# Shaping a minibinder for a bacterial Fe-S oxidoreductase

The starting design is a 76-residue minibinder that rests its first two helices and a later loop against a bacterial Fe-S oxidoreductase. Every structure and outcome here is a computed prediction, and none was measured.

Target: MGDDLWYKDGLRFMCLQCGGCCSGFSGTVLVSAAEITVLAQRLGIPETDFQKRYTRAVGKGNISLIEKKNKDCIFFDKEVGCTVYSDRPRQCRSWPFWRSNVYSPERWKRGAARCPGMDQGESHDSEYIKQVSDDDGSSGVVS

Starting binder: SEIEKAVKIIEEAQDQGRGGNNNLDLTLELADRYIEEEKLDKKLKKIAKKIIKEDFKKDKLYSTKEIKKRVKKELQ

Modelled complex:
Amino acid sequence: MGDDLWYKDGLRFMCLQCGGCCSGFSGTVLVSAAEITVLAQRLGIPETDFQKRYTRAVGKGNISLIEKKNKDCIFFDKEVGCTVYSDRPRQCRSWPFWRSNVYSPERWKRGAARCPGMDQGESHDSEYIKQVSDDDGSSGVVS
Amino acid sequence: SEIEKAVKIIEEAQDQGRGGNNNLDLTLELADRYIEEEKLDKKLKKIAKKIIKEDFKKDKLYSTKEIKKRVKKELQ
Repeated sequence: MGDDLWYKDGLRFMCLQCGGCCSGFSGTVLVSAAEITVLAQRLGIPETDFQKRYTRAVGKGNISLIEKKNKDCIFFDKEVGCTVYSDRPRQCRSWPFWRSNVYSPERWKRGAARCPGMDQGESHDSEYIKQVSDDDGSSGVVS
Repeated sequence: SEIEKAVKIIEEAQDQGRGGNNNLDLTLELADRYIEEEKLDKKLKKIAKKIIKEDFKKDKLYSTKEIKKRVKKELQ
């Protein structure tokens, strides 16, 4: 039954920190209250200051990190990539195994055009991919 | 063409909203941003948002060919 998934043999991915998912494209990076706490602590500022400076409201009840004028994530640096990588939100941790990316081979191929780490590195089994894609951070209420 | 812009906007919003099935409000907000960026025609704006809502309700993501066919049908 799990063997009916088009990715039943697994998918390869390794993060090359190229910034493709963090740069050049208008989007959202959803953050939970817990993730805001962690990021504020990392920056050494109060949570209220973090929310004012680095977040915006999106949709009903969701909070996103803001973008730079060039549409890069506020924490993306051209030379080093994500400056908060070890504390990145669930949405960023689950890439490329978002539901939309793994929905079909066509959509995986579209994601791979933006992310050179897709189809590289270790194979991740289908059970792991399904678990991650079922909770990829898109609800805004997960960790 | 304007039809191709609409198809692109639907697909990009669904990709970044993770298929429109987990967060409709997010997907629609992304669509609105892309519509403004591409300066999509008002009639096509309504069609794109209708398709996004329909796909969310069905919990499905459709191919580019199918989305284009649906956009063309709605314009008739």

On binder helix 1, E11, E12 and D15 pair with a patch of target arginines (R107, R110 and R114), while R18 reaches target Q91, W98 and D136. Helix 2 lies along the target loop around G27. In the later loop, binder L61 nestles against target S100, Y103 and R107.

Each step alters the current lead, which is the best design so far. Residues belong to the binder unless marked as the target's.

## Step 1: E11D + G19K + L26R

What do a shorter acid and two new positive charges do?

Result: They are predicted to diminish binding greatly, leaving no reliable placement. Arginine may fit poorly where L26 meets target T28 and L30, but the three effects cannot be separated.

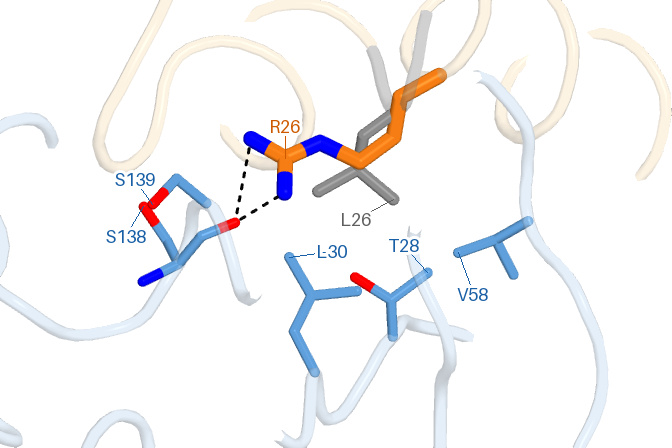
L26R is shown with the old side chain gray, the new one orange, and target residues including T28 and L30 blue. The close-ups each come from a single predicted structure, whose polar contacts are dashed; the text follows the consensus of the predictions, so the two can differ.

## Step 2: E12V + R18N + T64D

What if helix 1 loses two charges and helix 4 gains one?

Result: Predicted binding is about unchanged, so the start remains the lead. Salt bridges to target R114 and D136 disappear. Perhaps in compensation, V12 touches target F25 and D64 pairs with target R110.

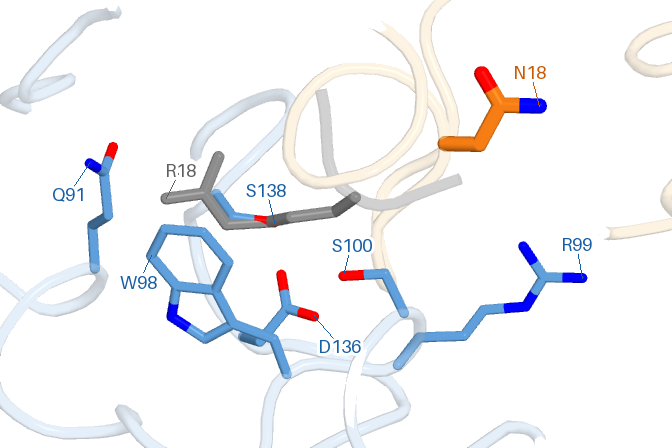
R18N is shown near target Q91, W98, R99 and D136.

## Step 3: L61E

How does an acid fare in place of the loop leucine?

Result: The variant is expected to be a much weaker binder and has no dependable pose. The site between target S100, Y103 and R107 probably needs nonpolar packing, despite the nearby positive charge.

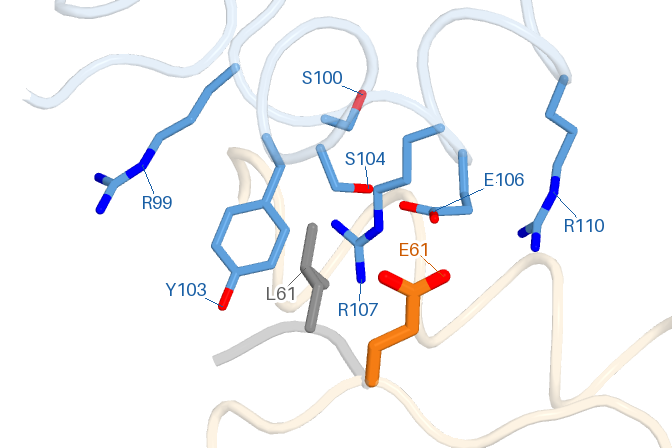
L61E is shown beside target S100, Y103 and R107.

## Step 4: E11K

What follows a charge reversal on helix 1?

Result: It is predicted to impair binding severely, and the binder's position becomes uncertain. E11 forms a salt bridge with target R110, so lysine plausibly turns attraction into repulsion.

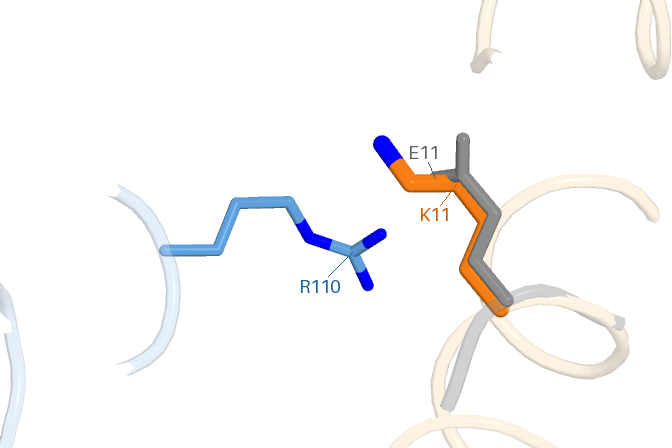
E11K is shown beside target R110.

## Step 5: D15T + L26M + L30F

What if an acid becomes threonine and two helix 2 leucines change shape?

Result: The design underperforms badly in silico, with no convincing pose. Threonine cannot keep D15's salt bridges to target R107 and R110, though altered packing near target G27 and T28 may also matter.

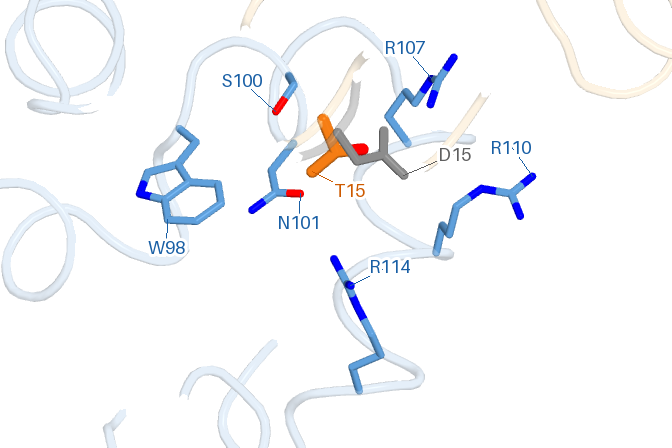
D15T is shown among target S100, R107 and R110.

## Step 6: D15A + R18K + L61Q

How do two helix 1 changes combine with a polar loop residue?

Result: They are predicted to diminish binding sharply, and no trustworthy complex emerges. Both the acid facing the target arginines and the leucine against target Y103 are gone, and either loss could be costly.

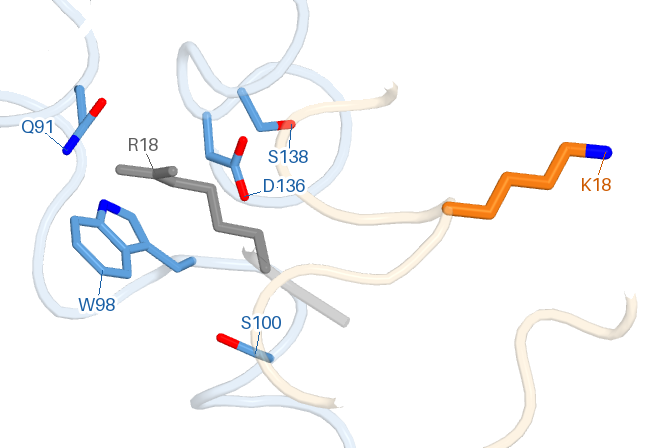
R18K is laid onto the earlier pose near target Q91, W98 and D136.

## Step 7: E11D + R18Y + R33K + Y34R

What happens with two changes on each interface helix?

Result: This is expected to be a weaker binder. D11 still pairs with target R110, but Y18 and K33 lose the salt bridges to target D136 and E67, respectively. R34 gives up the tyrosine's packing against target F25.

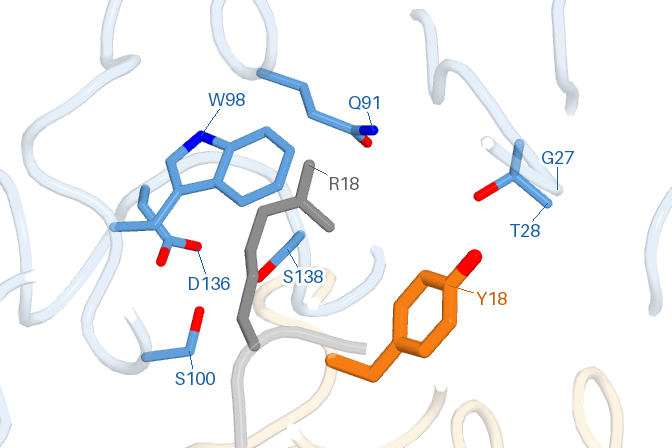
R18Y is shown near target Q91, D136 and S138.

## Step 8: E29A

What does trimming a helix 2 glutamate do?

Result: It is predicted to boost binding and becomes the current lead. Alanine loses a hydrogen bond to the backbone of target G59 and only grazes target V58. Elsewhere, Q16 gains a hydrogen bond to target T28 and K8 meets target F25, suggesting that helix 1 settles more favorably.

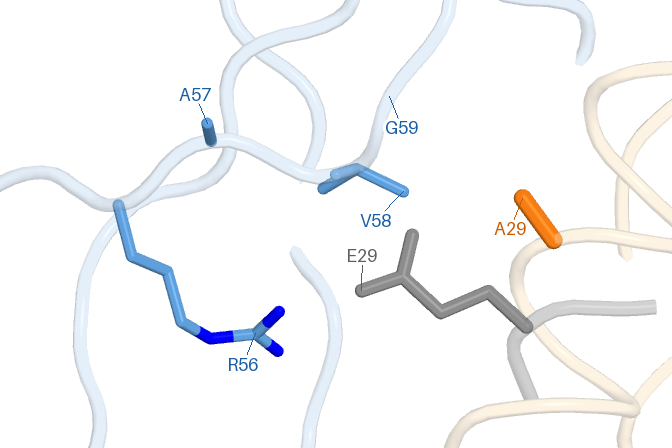
E29A is shown beside target R56, V58 and G59.

## Step 9: E11L

How does a nonpolar residue fare at position 11?

Result: It performs about equally in silico and is not kept. Leucine still lies against target R110 without the salt bridge, so packing along the arginine appears sufficient.

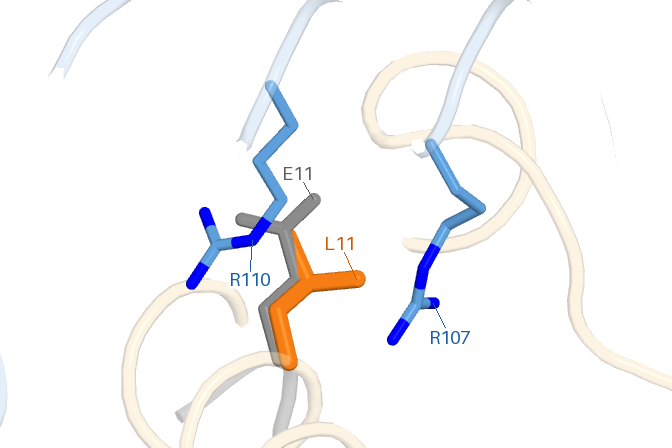
E11L is shown near target R107 and R110.

## Step 10: G19N + L30D + Y34S + K60Y

What if helix 2 becomes more polar while two loop residues change?

Result: The combination is predicted to impair binding greatly. D30 trades packing against target T28 and V58 for a hydrogen bond, and S34 loses the ring's contacts with target F25 and S26. The binder shifts, and D15's salt bridge to target R107 breaks.

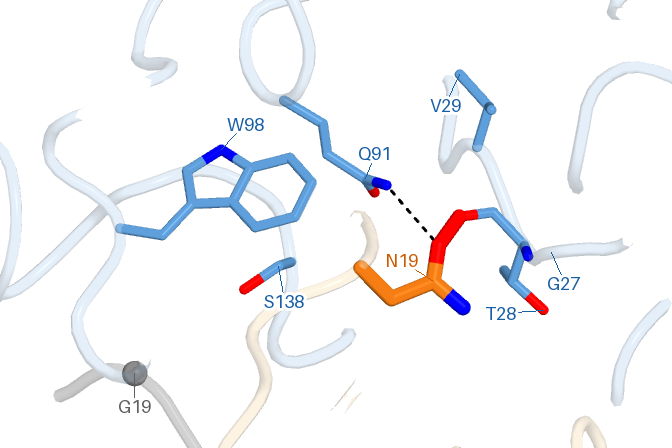
G19N is shown near target W98 and S138, with the old binder laid onto the new pose.

## Step 11: G20A + A29Y + L61F

What do three larger side chains bring?

Result: The design outperforms the current lead in silico and replaces it. Where glycine makes little contact, A20 packs against target Q91 and W98 and hydrogen-bonds through its backbone to target R90. Y29 bonds to target R56 and covers target V58, while F61 exchanges target R107 for target R99. The gain belongs to the set.

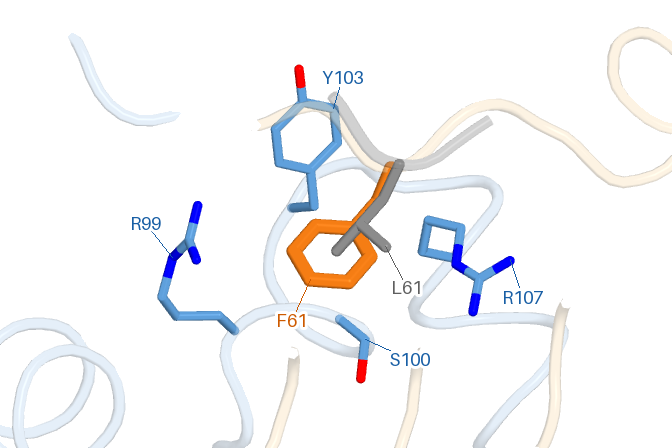
L61F is shown among target R99, S100, Y103 and R107.

## Step 12: Q16R + A20G + N23D + F61L

How do two reversions combine with two new charges?

Result: They are predicted to diminish binding. R16 adds contacts with target T28 and Q91, but G20 lets go of target R90, Q91 and W98, and D23 loses a hydrogen bond to target N62. The losses may outweigh the additions.

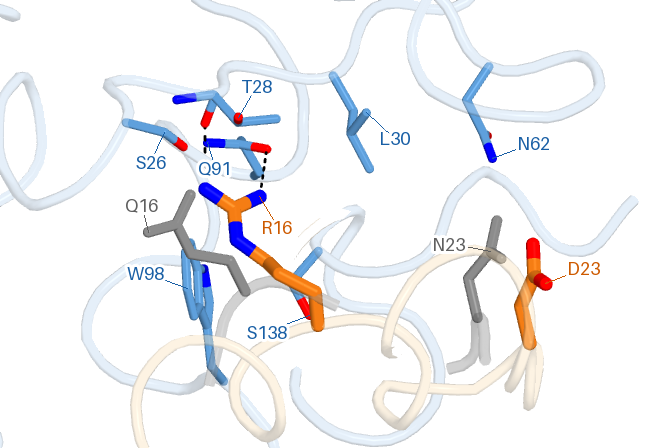
Q16R + N23D are shown near target T28, N62, Q91 and W98.

## Step 13: E11L + E12S + K60V + F61L

What if three charges go and leucine returns to position 61?

Result: The set is predicted to improve binding, and all four changes carry forward. L11 keeps packing against target R110, S12 drops the salt bridge to target R114, and V60 stays peripheral. L61 spans target R99, S100, Y103 and R107, and Q14 gains a hydrogen bond to target R107. No single change can be credited.

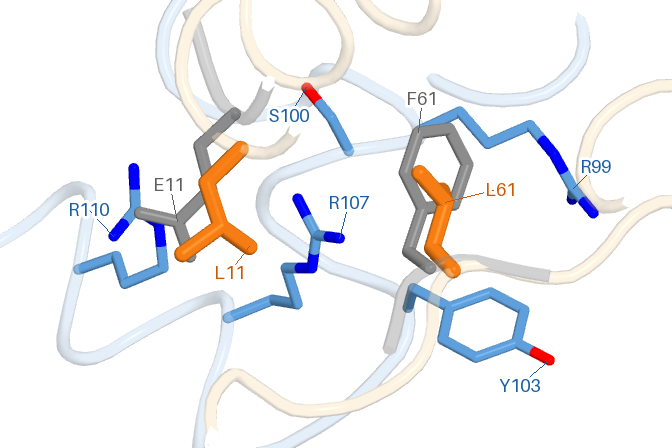
F61L + E11L are shown near target R99, Y103, R107 and R110.

## Step 14: L61I

What does swapping leucine for its isomer do?

Result: The variant is expected to be a far weaker binder. Isoleucine touches the same target residues, so its contacts do not explain the drop. Branching nearer the backbone may disturb the fit, since R18 loses its backbone hydrogen bond to target S100 and N22 leaves target R99.

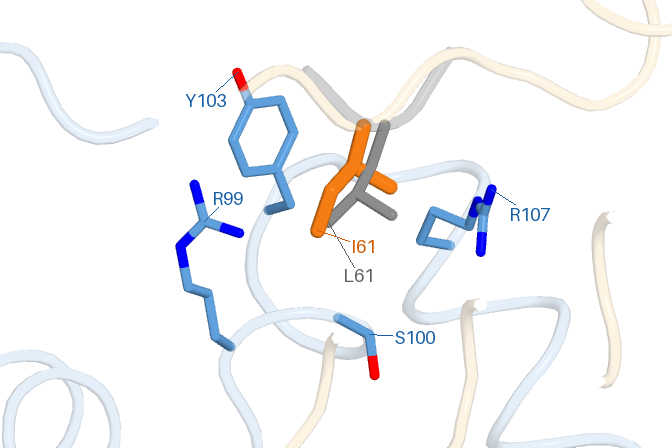
L61I is shown among target R99, S100, Y103 and R107.

## Step 15: N23E

How does an acid fare in the loop after helix 1?

Result: It underperforms in silico. N23 only brushes target N62, and glutamate finds no lasting partner. The cost may be indirect, as the backbones of A20 and R18 lose hydrogen bonds to target R90 and S100.

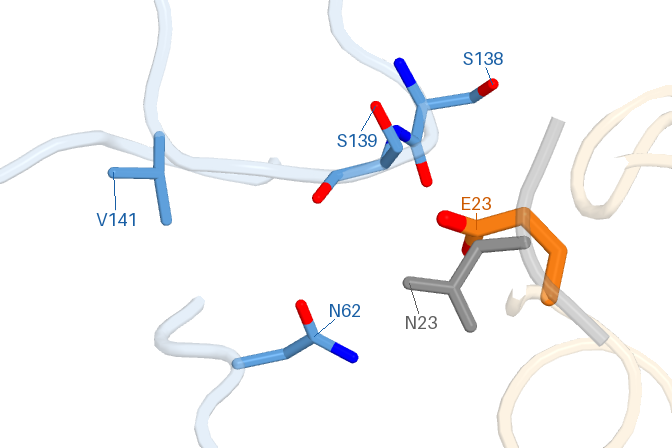
N23E is shown near target N62 and S139.

## Step 16: A20Q + N21V + R33F + Y34Q

What if that loop and helix 2 change together?

Result: This is predicted to impair binding severely, with no reliable docking. Valine cannot mimic asparagine's polar side chain beside target R90, and F33 cannot form a salt bridge with target E67. Q20 may also crowd the alanine's site.

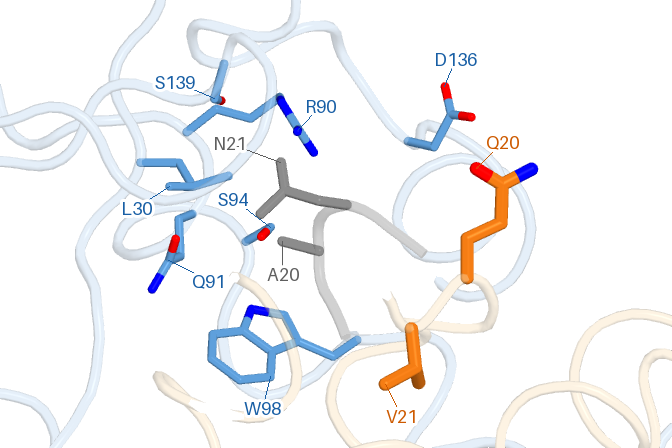
A20Q + N21V are laid onto the earlier pose near target L30, R90, Q91 and W98.

## Step 17: Q16N + A20G + Y29E

What happens when position 16 shortens and two starting residues return?

Result: The design is expected to be a weaker binder. N16 leaves target G27, T28 and W98 for target R114, and G20 again loses the alanine's contacts. E29 gains a salt bridge to target R56 but no longer covers target V58.

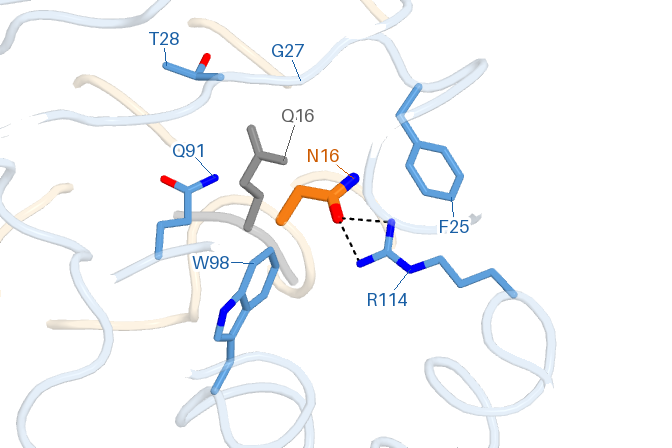
Q16N is shown near target G27, T28, W98 and R114.

## Step 18: D15S + G19W + A20Y + S63N

How do two aromatic loop residues fare alongside two polar swaps?

Result: The design underperforms heavily in silico and cannot be placed with confidence. S15 lacks the charge that pairs with target R107 and R110, and the rings may be too bulky near target W98.

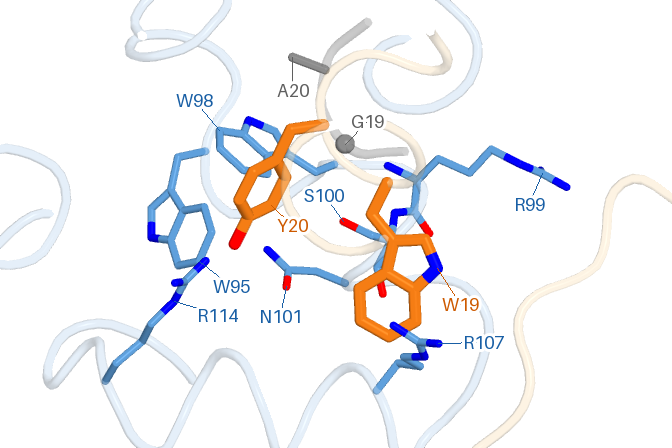
A20Y + G19W are laid onto the earlier pose near target W98, R99 and S100.

## The final design: E11L + E12S + G20A + E29Y + K60V

The lead from step 13 is the best overall. It is expected to be a much stronger binder than the start, and its interface is predicted with confidence.

Final binder: SEIEKAVKIILSAQDQGRGANNNLDLTLYLADRYIEEEKLDKKLKKIAKKIIKEDFKKDVLYSTKEIKKRVKKELQ

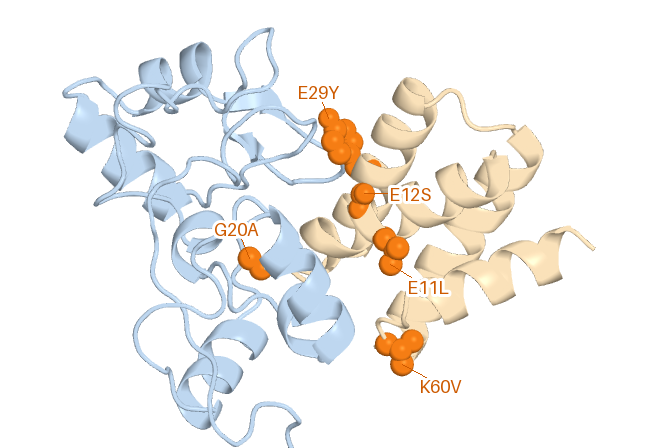
The final complex shows the target in pale blue and the binder in pale orange, with side chains that differ from the start as orange spheres.

## What this target wants

The predictions favor leucine at position 61, against target R99, S100, Y103 and R107. Phenylalanine appears tolerated, but glutamate and isoleucine each do great harm. Facing the target arginines, position 11 accepts glutamate or leucine but not lysine. Aspartate seems preferred at 15, although it is only ever replaced alongside other changes.

Combined changes also point to Q16 against target T28, a small alanine at 20 against target Q91 and W98, and N21 beside target R90. On helix 2, the predictions favor alanine or tyrosine over glutamate at 29. Less directly, they support leucines at 26 and 30, R33 paired with target E67, and Y34 beside target S26.

They argue against glutamate at 23 and, more tentatively, against either glycine or bulky side chains at 20.